The target is a DUF6471 domain-containing protein from Comamonadaceae.

Target sequence (residues written without a prefix): MTTRTTAASSSQTPEWAEWEELAWSTLVDAMKQHKVGYKVLSRELEKFGIYESPGQLNRKVNRKKFSAAFLLACLEAIDPDGEG

Starting antibody Fv (heavy chain H:, light chain L:, each numbered sequentially): VH: DVQLQESGPSLVKPSQTLSLTCSVTGDSITSYQWSWIRKFPGNRLEYMGYVLRVGLTYYNPSLKSRISITRDTSKNQYYLDLNSVTTEDTATYYCANRGLRYWGQGTLVTVSA VL: DIVLTQSPATLSVTPGNSVSLSCRASQSVESYLHWYQQKSHESPRLLIKFATTSLSGIPSRFSGSGSGTDFTLSINSVETEDFGMYFCQQSFSNPFTFGGGTKLEIK

The two are predicted to dock like this:
Amino acid sequence: MTTRTTAASSSQTPEWAEWEELAWSTLVDAMKQHKVGYKVLSRELEKFGIYESPGQLNRKVNRKKFSAAFLLACLEAIDPDGEG
Amino acid sequence: DVQLQESGPSLVKPSQTLSLTCSVTGDSITSYQWSWIRKFPGNRLEYMGYVLRVGLTYYNPSLKSRISITRDTSKNQYYLDLNSVTTEDTATYYCANRGLRYWGQGTLVTVSA
Amino acid sequence: DIVLTQSPATLSVTPGNSVSLSCRASQSVESYLHWYQQKSHESPRLLIKFATTSLSGIPSRFSGSGSGTDFTLSINSVETEDFGMYFCQQSFSNPFTFGGGTKLEIK
Repeated sequence: MTTRTTAASSSQTPEWAEWEELAWSTLVDAMKQHKVGYKVLSRELEKFGIYESPGQLNRKVNRKKFSAAFLLACLEAIDPDGEG
Repeated sequence: DVQLQESGPSLVKPSQTLSLTCSVTGDSITSYQWSWIRKFPGNRLEYMGYVLRVGLTYYNPSLKSRISITRDTSKNQYYLDLNSVTTEDTATYYCANRGLRYWGQGTLVTVSA
Repeated sequence: DIVLTQSPATLSVTPGNSVSLSCRASQSVESYLHWYQQKSHESPRLLIKFATTSLSGIPSRFSGSGSGTDFTLSINSVETEDFGMYFCQQSFSNPFTFGGGTKLEIK
């Protein structure tokens, strides 16, 4: 038996929209926890060879359709000291 | 707290590979980014490179053709391999997290014929 | 590579007096500058991260200041346990680099 949970959505399929929102909140919450803004995120990603301006990062994050690779790189960048 | 311990040979012959182990206790190795630092005679420190939590590495350009940093998460250890050593590689080697908050005790490695 | 120049190379001080150690970067490192102490036969110890932030357990007599290219580690009322080497290190860009160190010794 398959049930579909419908969220209040715009033009996307309901299942992916909820996962996209979760990916967005995972990243933004991690940034907030570590007090990392887009300027700091940009600097840290540059050390990994990823060149995105703070403005480009802000737009890409808040579009909520970023790749899994982008998410992993950002999460790697926001706690380089392991402070938790 | 996190604790780190270097182990490996204290004497290596030129042209051989220097291999060191860092054993980590107090937390999982997967929680941090890890690095190797060395201190030459005369108090000059060099940041050799680091490995990210996802396993990607950065190596100092002066060493990237000779250096490898790897991990074994099942043993909670990470490793330095430095190949083709010369006497100029004689130094005290430290393991540390990438941000250098936690340091091992250091191990002196002498490269000598 | 970003070069960090520490001065003086050696600083002799009578316990109880205050001192300042300088670190100058060859280009801006913003606030990505960190200070370490290393006593004889010990590993380096992180004192100050990001120019001004003291680590937990570091005596309050240690403080850091500066941004961009000019940085200072201040030690108010030096104690005998403070003698040793002091290094600055930048994490602004790869490769991360260290300064040449300042030796703090008893006058």

All structures and binding effects described here came from computer prediction, not from experiments.

## Trial 1

H:Leu52→Ile, H:Arg53→Asn and L:Tyr32→Ile were tried together. The leucine had rested against Phe48 and Glu76, and the tyrosine against Arg43. H:Arg53 had formed a salt bridge with Glu76 and hydrogen bonds to the backbones of Leu75, Glu76 and Asp79.

The variant was expected to be a much weaker binder and had no reliable pose. Asparagine lacks arginine's reach and charge, a plausible cause, though the other substitutions may have contributed.

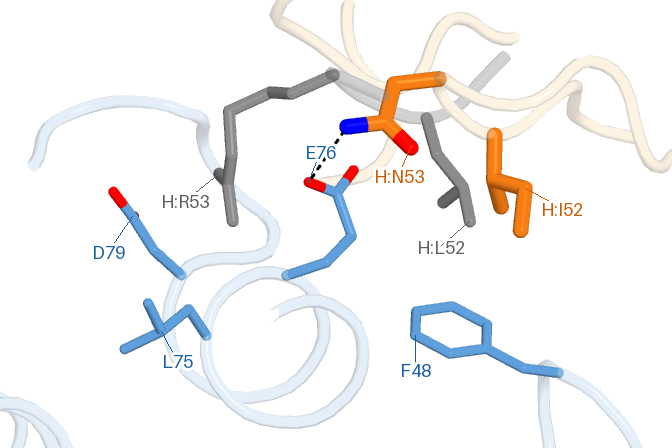
H:Arg53→Asn and H:Leu52→Ile near Phe48, Leu75, Glu76 and Asp79, with old side chains gray, new ones orange and target residues blue. Throughout, dashed lines are the polar contacts of just the one model drawn; some don't hold up in repeat predictions, and the text doesn't count them.

## Trial 2

H:Gly99→Thr changed a CDR-H3 residue that only grazed Asp81. In CDR-L3, L:Ser91→Asp and L:Phe92→Tyr replaced residues whose backbones hydrogen-bonded to Lys47 and Arg43, respectively.

The combination was predicted to be harmless, with no real gain. The threonine met Pro80 and hydrogen-bonded to Asp81, the aspartate formed a salt bridge with Lys47, and the tyrosine stayed against Arg43. Some heavy-chain contacts with Leu75 and Glu76 disappeared, perhaps offsetting the additions.

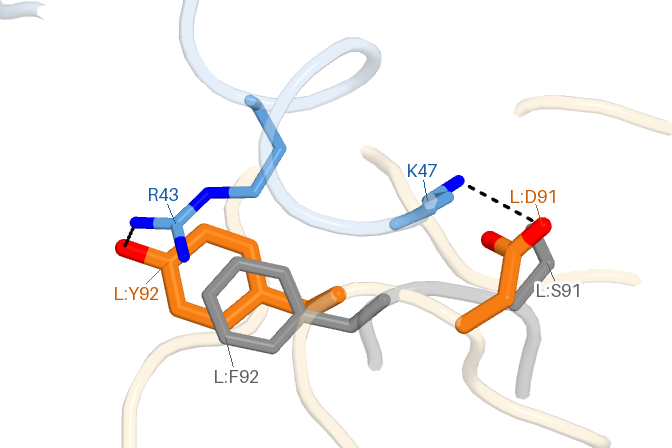
L:Phe92→Tyr and L:Ser91→Asp beside Arg43 and Lys47.

## Trial 3

H:Arg53→Tyr, H:Arg98→Ala and L:Ser91→Asn came next. H:Arg53 had gripped the Glu76 region, H:Arg98 had paired with Glu44 while lying near the like-charged Lys47, and L:Ser91 had bonded to Lys47.

The set was computed to be highly unfavorable, leaving no trustworthy complex. Removing two positive charges that faced glutamates probably hurt, but their effects could not be separated.

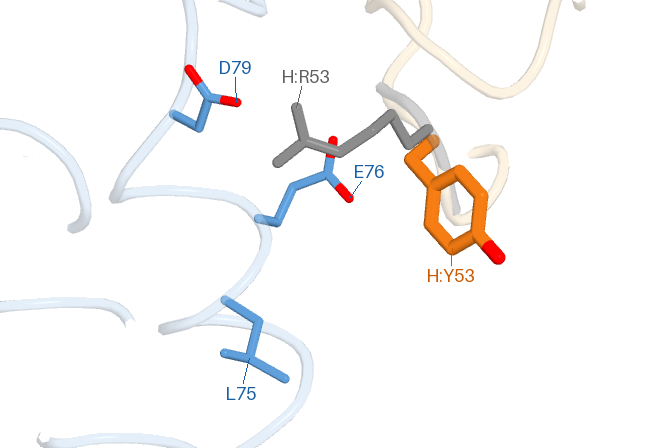
H:Arg53→Tyr overlaid on the incumbent's pose, with Leu75, Glu76 and Asp79.

## Trial 4

This trial combined H:Gln33→Tyr, H:Val54→His, H:Asn97→Tyr and H:Gly99→Asp. The glutamine and the valine backbone had hydrogen-bonded to Glu76, while the other two residues had just brushed Asp81.

By the score it was far inferior, and its placement was uncertain. Larger rings may have crowded Glu76, and the new aspartate may have repelled Asp81.

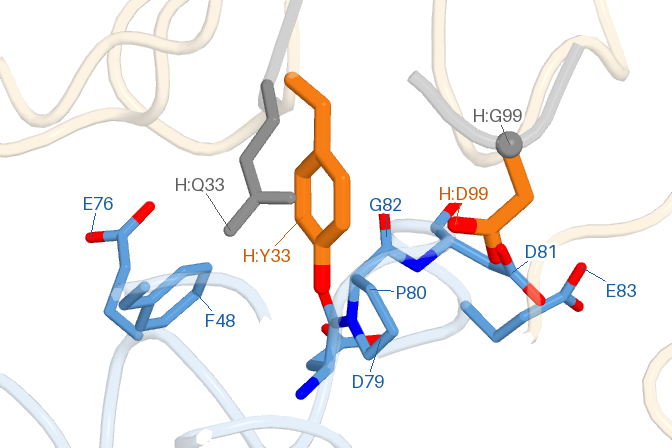
H:Gln33→Tyr and H:Gly99→Asp overlaid on the incumbent's pose, near Phe48, Glu76 and Asp79 through Glu83.

## Trial 5

H:Arg53→Lys altered the residue bonded to Leu75, Glu76 and Asp79. It came with H:Gly99→Thr near Asp81, L:Phe92→Tyr against Arg43, and L:Ser54→Leu, which had no stable target contact.

A much weaker binder was predicted. The lysine kept the Glu76 salt bridge but lost the hydrogen bonds, H:Val54 stopped packing against Glu76, and the leucine made no lasting contact. Since the threonine and tyrosine had been tolerated in trial 2, the thinner network around Glu76 in this particular combination was a possible cause.

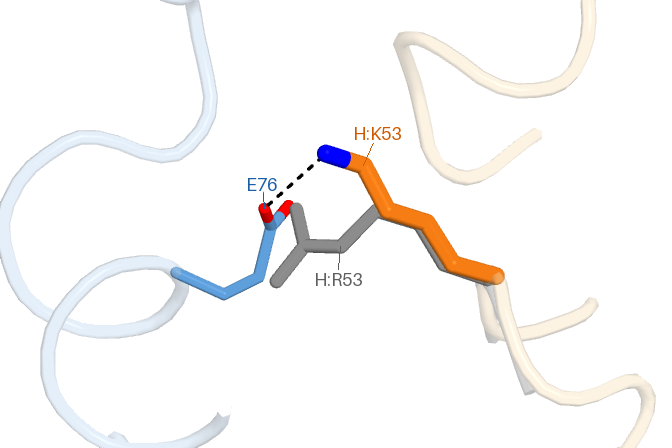
H:Arg53→Lys beside Glu76, with the old binder overlaid on the new pose.

## Trial 6

The substitutions were H:Tyr32→Asn, H:Gln33→Tyr, H:Val54→His and L:Phe50→Lys. H:Tyr32 had lain against Gly82, H:Gln33 and H:Val54 had held Glu76, and L:Phe50 had no consistent partner.

They were predicted to be very harmful, and no convincing pose emerged. The pair shared with trial 4 again suggested crowding around Glu76, although neither member was tested without the other.

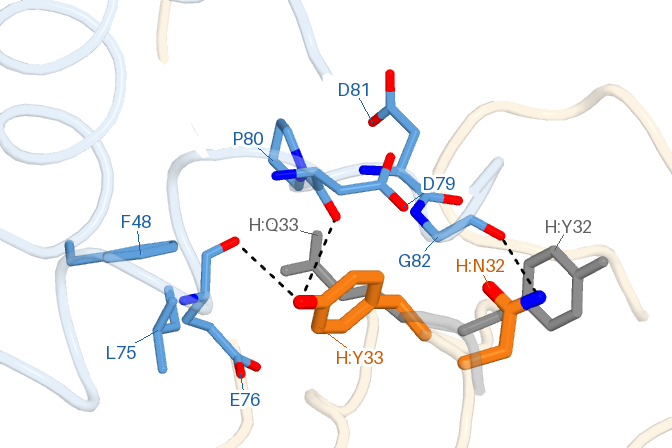
H:Gln33→Tyr and H:Tyr32→Asn near Phe48, Leu75, Glu76 and Asp79 through Gly82.

## Trial 7

H:Tyr32→Lys replaced the ring against Gly82, and L:Phe92→Trp enlarged the ring against Arg43.

Predicted binding was essentially unchanged. The lysine lay against Asp81, and the tryptophan preserved both the packing and the backbone hydrogen bond to Arg43. Aromatic rings stack well on arginine, which may explain why all three were accommodated at L:92. The starting design remained the incumbent.

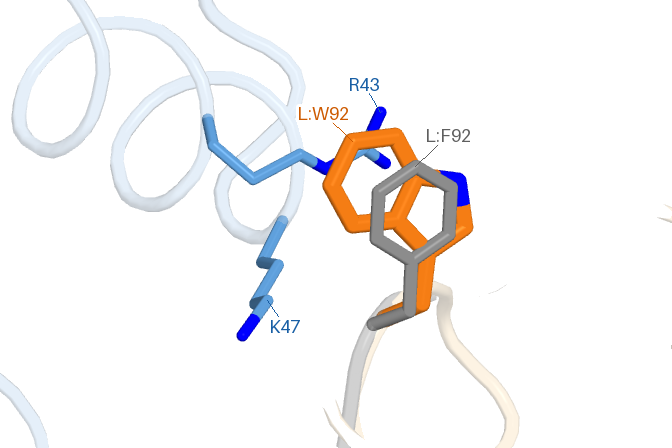
L:Phe92→Trp with Arg43 and Lys47.

## Trial 8

L:Tyr32→Thr, L:Lys49→Phe and L:Asn94→His changed a ring against Arg43, a framework salt bridge to Glu83, and a hydrogen bond to the Lys47 backbone, respectively.

The result was computed to be strongly unfavorable, with no dependable binding mode. Threonine cannot cover arginine as a ring does, and phenylalanine cannot form a salt bridge, so several losses may have added up.

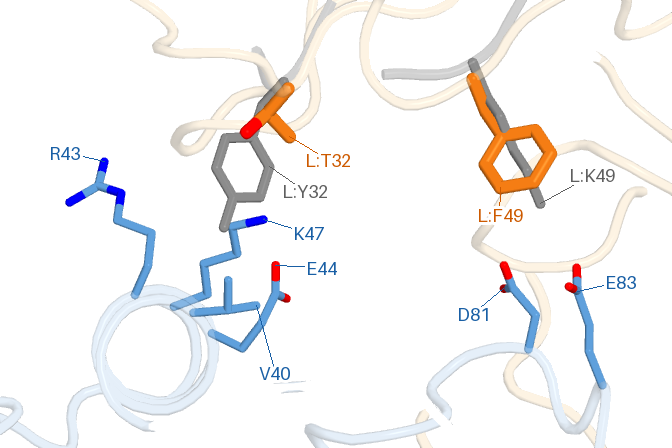
L:Tyr32→Thr and L:Lys49→Phe with Val40, Arg43, Glu44, Lys47, Asp81 and Glu83.

## Trial 9

H:Arg53→Tyr at the Glu76 site was combined with L:Phe50→Tyr, which had no steady partner, and L:Asn94→His, where asparagine had bonded to the Lys47 backbone.

This design was far inferior by the score and could not be placed reliably. Every uncharged replacement of H:Arg53 had now accompanied a lost pose, suggesting that the acidic patch favored a cation. However, the histidine had also appeared in trial 8 and remained a suspect.

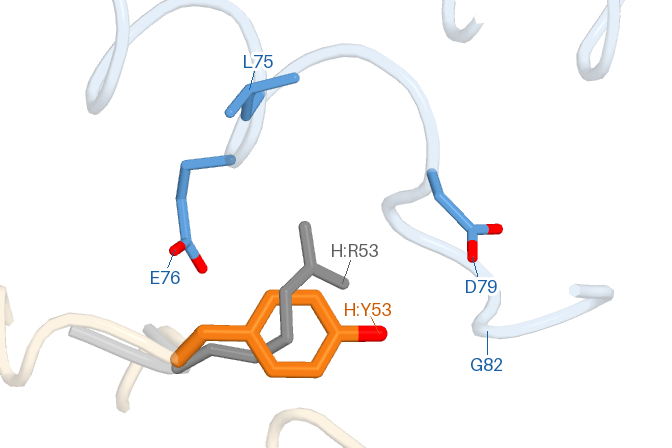
H:Arg53→Tyr overlaid on the incumbent's pose, near Leu75, Glu76, Asp79 and Gly82.

## Trial 10

H:Ser31→Asn and H:Tyr58→Ile changed residues without persistent contacts. They were joined by H:Arg53→Lys at the Glu76 site and L:Phe92→Trp against Arg43.

The variant was expected to be a stronger binder and became the incumbent. The isoleucine packed against Phe48, the asparagine grazed Gly82, and the tryptophan stayed on Arg43. Unlike in trial 5, the lysine kept its backbone hydrogen bond to Glu76 and formed its salt bridge with Asp79. Lysine's value thus seemed to depend on context. The added hydrophobic contact may have helped, but no substitution could be credited alone.

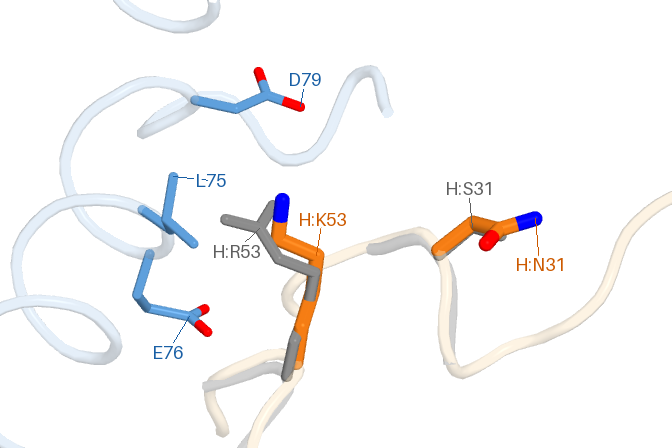
H:Arg53→Lys and H:Ser31→Asn with Leu75, Glu76 and Asp79.

## Trial 11

H:Gln33→His replaced an amide bonded to both the side chain and backbone of Glu76. L:Phe50→Arg changed a residue now in marginal contact with Asp81.

The pair was predicted to be harmful. Histidine hydrogen-bonded to Asp79 and, through its backbone, Asp81, but only packed against Glu76. H:Tyr32 lost its contact with Gly82, and the arginine scarcely reached Glu44. The new bonds apparently did not make up for glutamine's hold on Glu76.

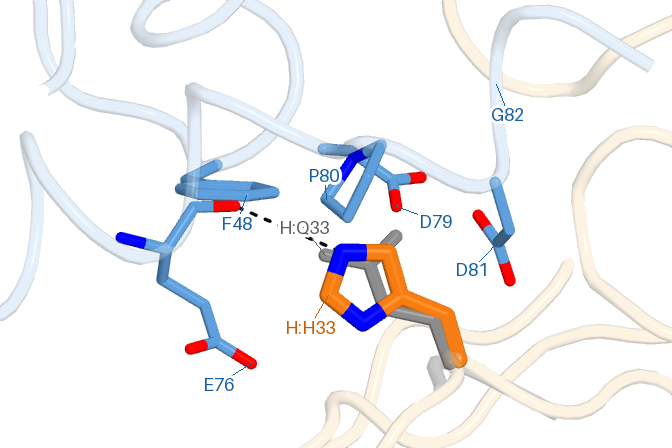
H:Gln33→His with Phe48, Glu76 and Asp79 through Gly82.

## Trial 12

H:Tyr32→Lys replaced the ring on Gly82, while L:Ser91→Asp changed a residue whose backbone bonded to Lys47.

This pairing was computed to be favorable, and both substitutions were kept. The lysine lay against Asp81 and hydrogen-bonded to its backbone. H:Asn31, H:Gln33 and H:Asn97 gained hydrogen bonds to Gly82, Pro80 and Asp81, respectively. The aspartate retained the backbone bond without forming a salt bridge. Each substitution had earlier appeared in a neutral trial, so the benefit may have come from a closer fit to the target loop in this new background.

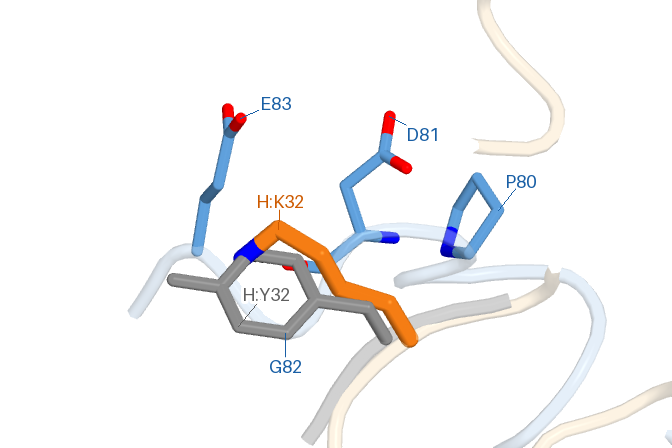
H:Tyr32→Lys beside Pro80, Asp81, Gly82 and Glu83.

## Trial 13

H:Ser28→Ala and L:Ser93→Ala removed two hydroxyls. The first serine had no regular contact, and the second had only skimmed Arg43.

The change was computed to be neutral, so the incumbent stayed. Neither alanine engaged the target, consistent with both positions being peripheral.

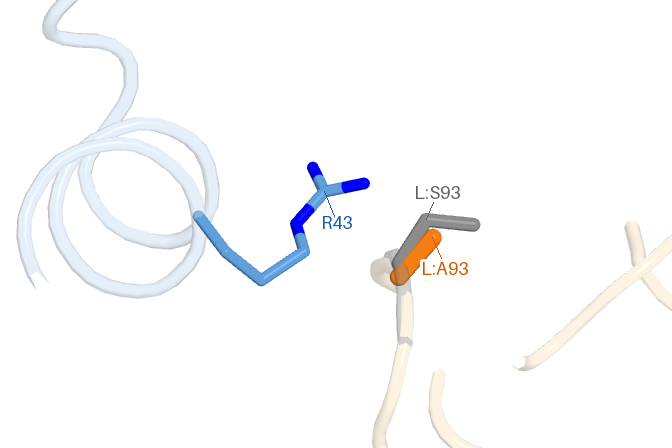
L:Ser93→Ala near Arg43.

## Trial 14

H:Leu52→Asn, H:Val54→Arg, L:Tyr32→Glu and L:Phe96→Asn were introduced together. The leucine had touched Phe48 and Glu76, the valine backbone had bonded to Glu76, and the two rings had rested on Arg43 and Lys47, respectively.

Binding was expected to be far weaker, and no credible pose remained. Although the new charges looked complementary to Glu76 and Arg43, losing so much nonpolar surface probably outweighed any attraction.

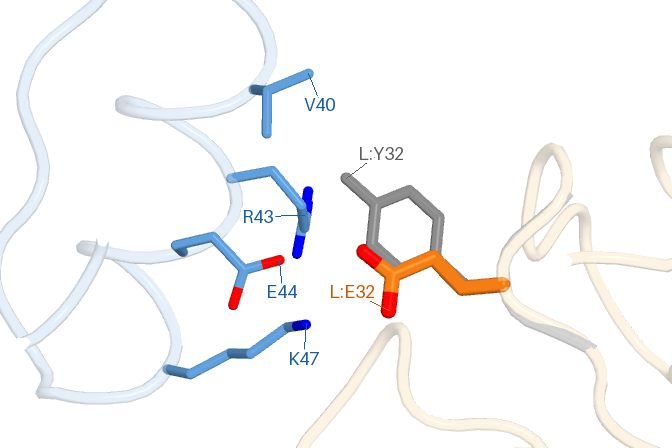
L:Tyr32→Glu overlaid on the incumbent's pose, with Val40, Arg43, Glu44 and Lys47.

## Trial 15

H:Ile29→Val, H:Gly99→Thr and L:Glu30→Asp all changed residues that lacked stable target contacts in the incumbent.

The variant was superior by the score and was carried forward. Only the threonine engaged the target, packing against Pro80 and hydrogen-bonding to Asp81. H:Asn31 also gained contacts with Gly82, and H:Val54 with Glu76. Threonine's methyl and hydroxyl suit a proline beside an aspartate. Yet the same contacts had brought no net gain in trials 2 and 5, so the background or the other two substitutions probably mattered too.

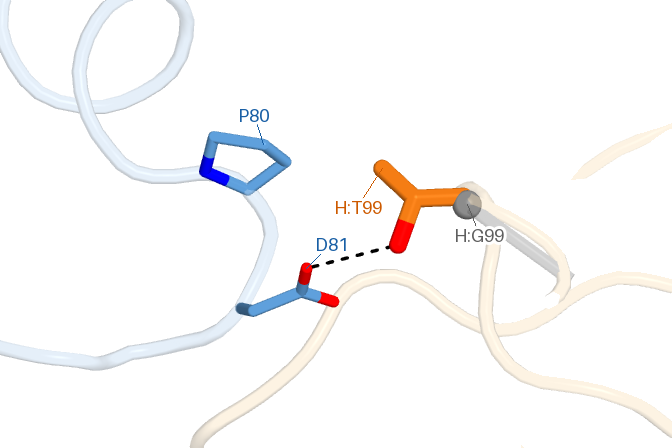
H:Gly99→Thr beside Pro80 and Asp81.

## What the predictions favor

The best design came from trial 15 and was predicted to bind far better than the start, with a confidently modelled interface. It carried the substitutions from trials 10, 12 and 15.

Final sequence: VH: DVQLQESGPSLVKPSQTLSLTCSVTGDSVTNKQWSWIRKFPGNRLEYMGYVLKVGLTIYNPSLKSRISITRDTSKNQYYLDLNSVTTEDTATYYCANRTLRYWGQGTLVTVSA VL: DIVLTQSPATLSVTPGNSVSLSCRASQSVDSYLHWYQQKSHESPRLLIKFATTSLSGIPSRFSGSGSGTDFTLSINSVETEDFGMYFCQQDWSNPFTFGGGTKLEIK

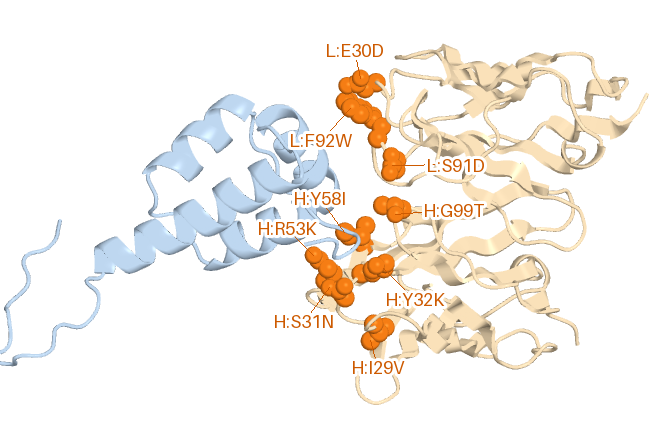
The final complex, with the target pale blue, the binder pale orange and side chains that differ from the start as orange spheres.

On the heavy chain, the predictions favored surrounding Glu76 with an amide at H:33, a compact valine at H:54, and a long cation at H:53 able to pair with Glu76 or Asp79. Phe48 suited aliphatic partners, H:Leu52 and H:Ile58. The Pro80–Gly82 loop suited hydrogen bonding from H:Asn31, H:Lys32, H:Gln33, H:Asn97 and H:Thr99.

On the light chain, they favored aromatic rings at L:32 and L:92 against Arg43 and at L:96 against Lys47. The L:91 backbone and L:Asn94 supplied hydrogen bonds to Lys47.

The changes to avoid were an uncharged H:53, bulky residues at H:33 or H:54, a nonaromatic L:32, and histidine at L:94. Each was seen only alongside other substitutions, so these warnings are inferences from combinations.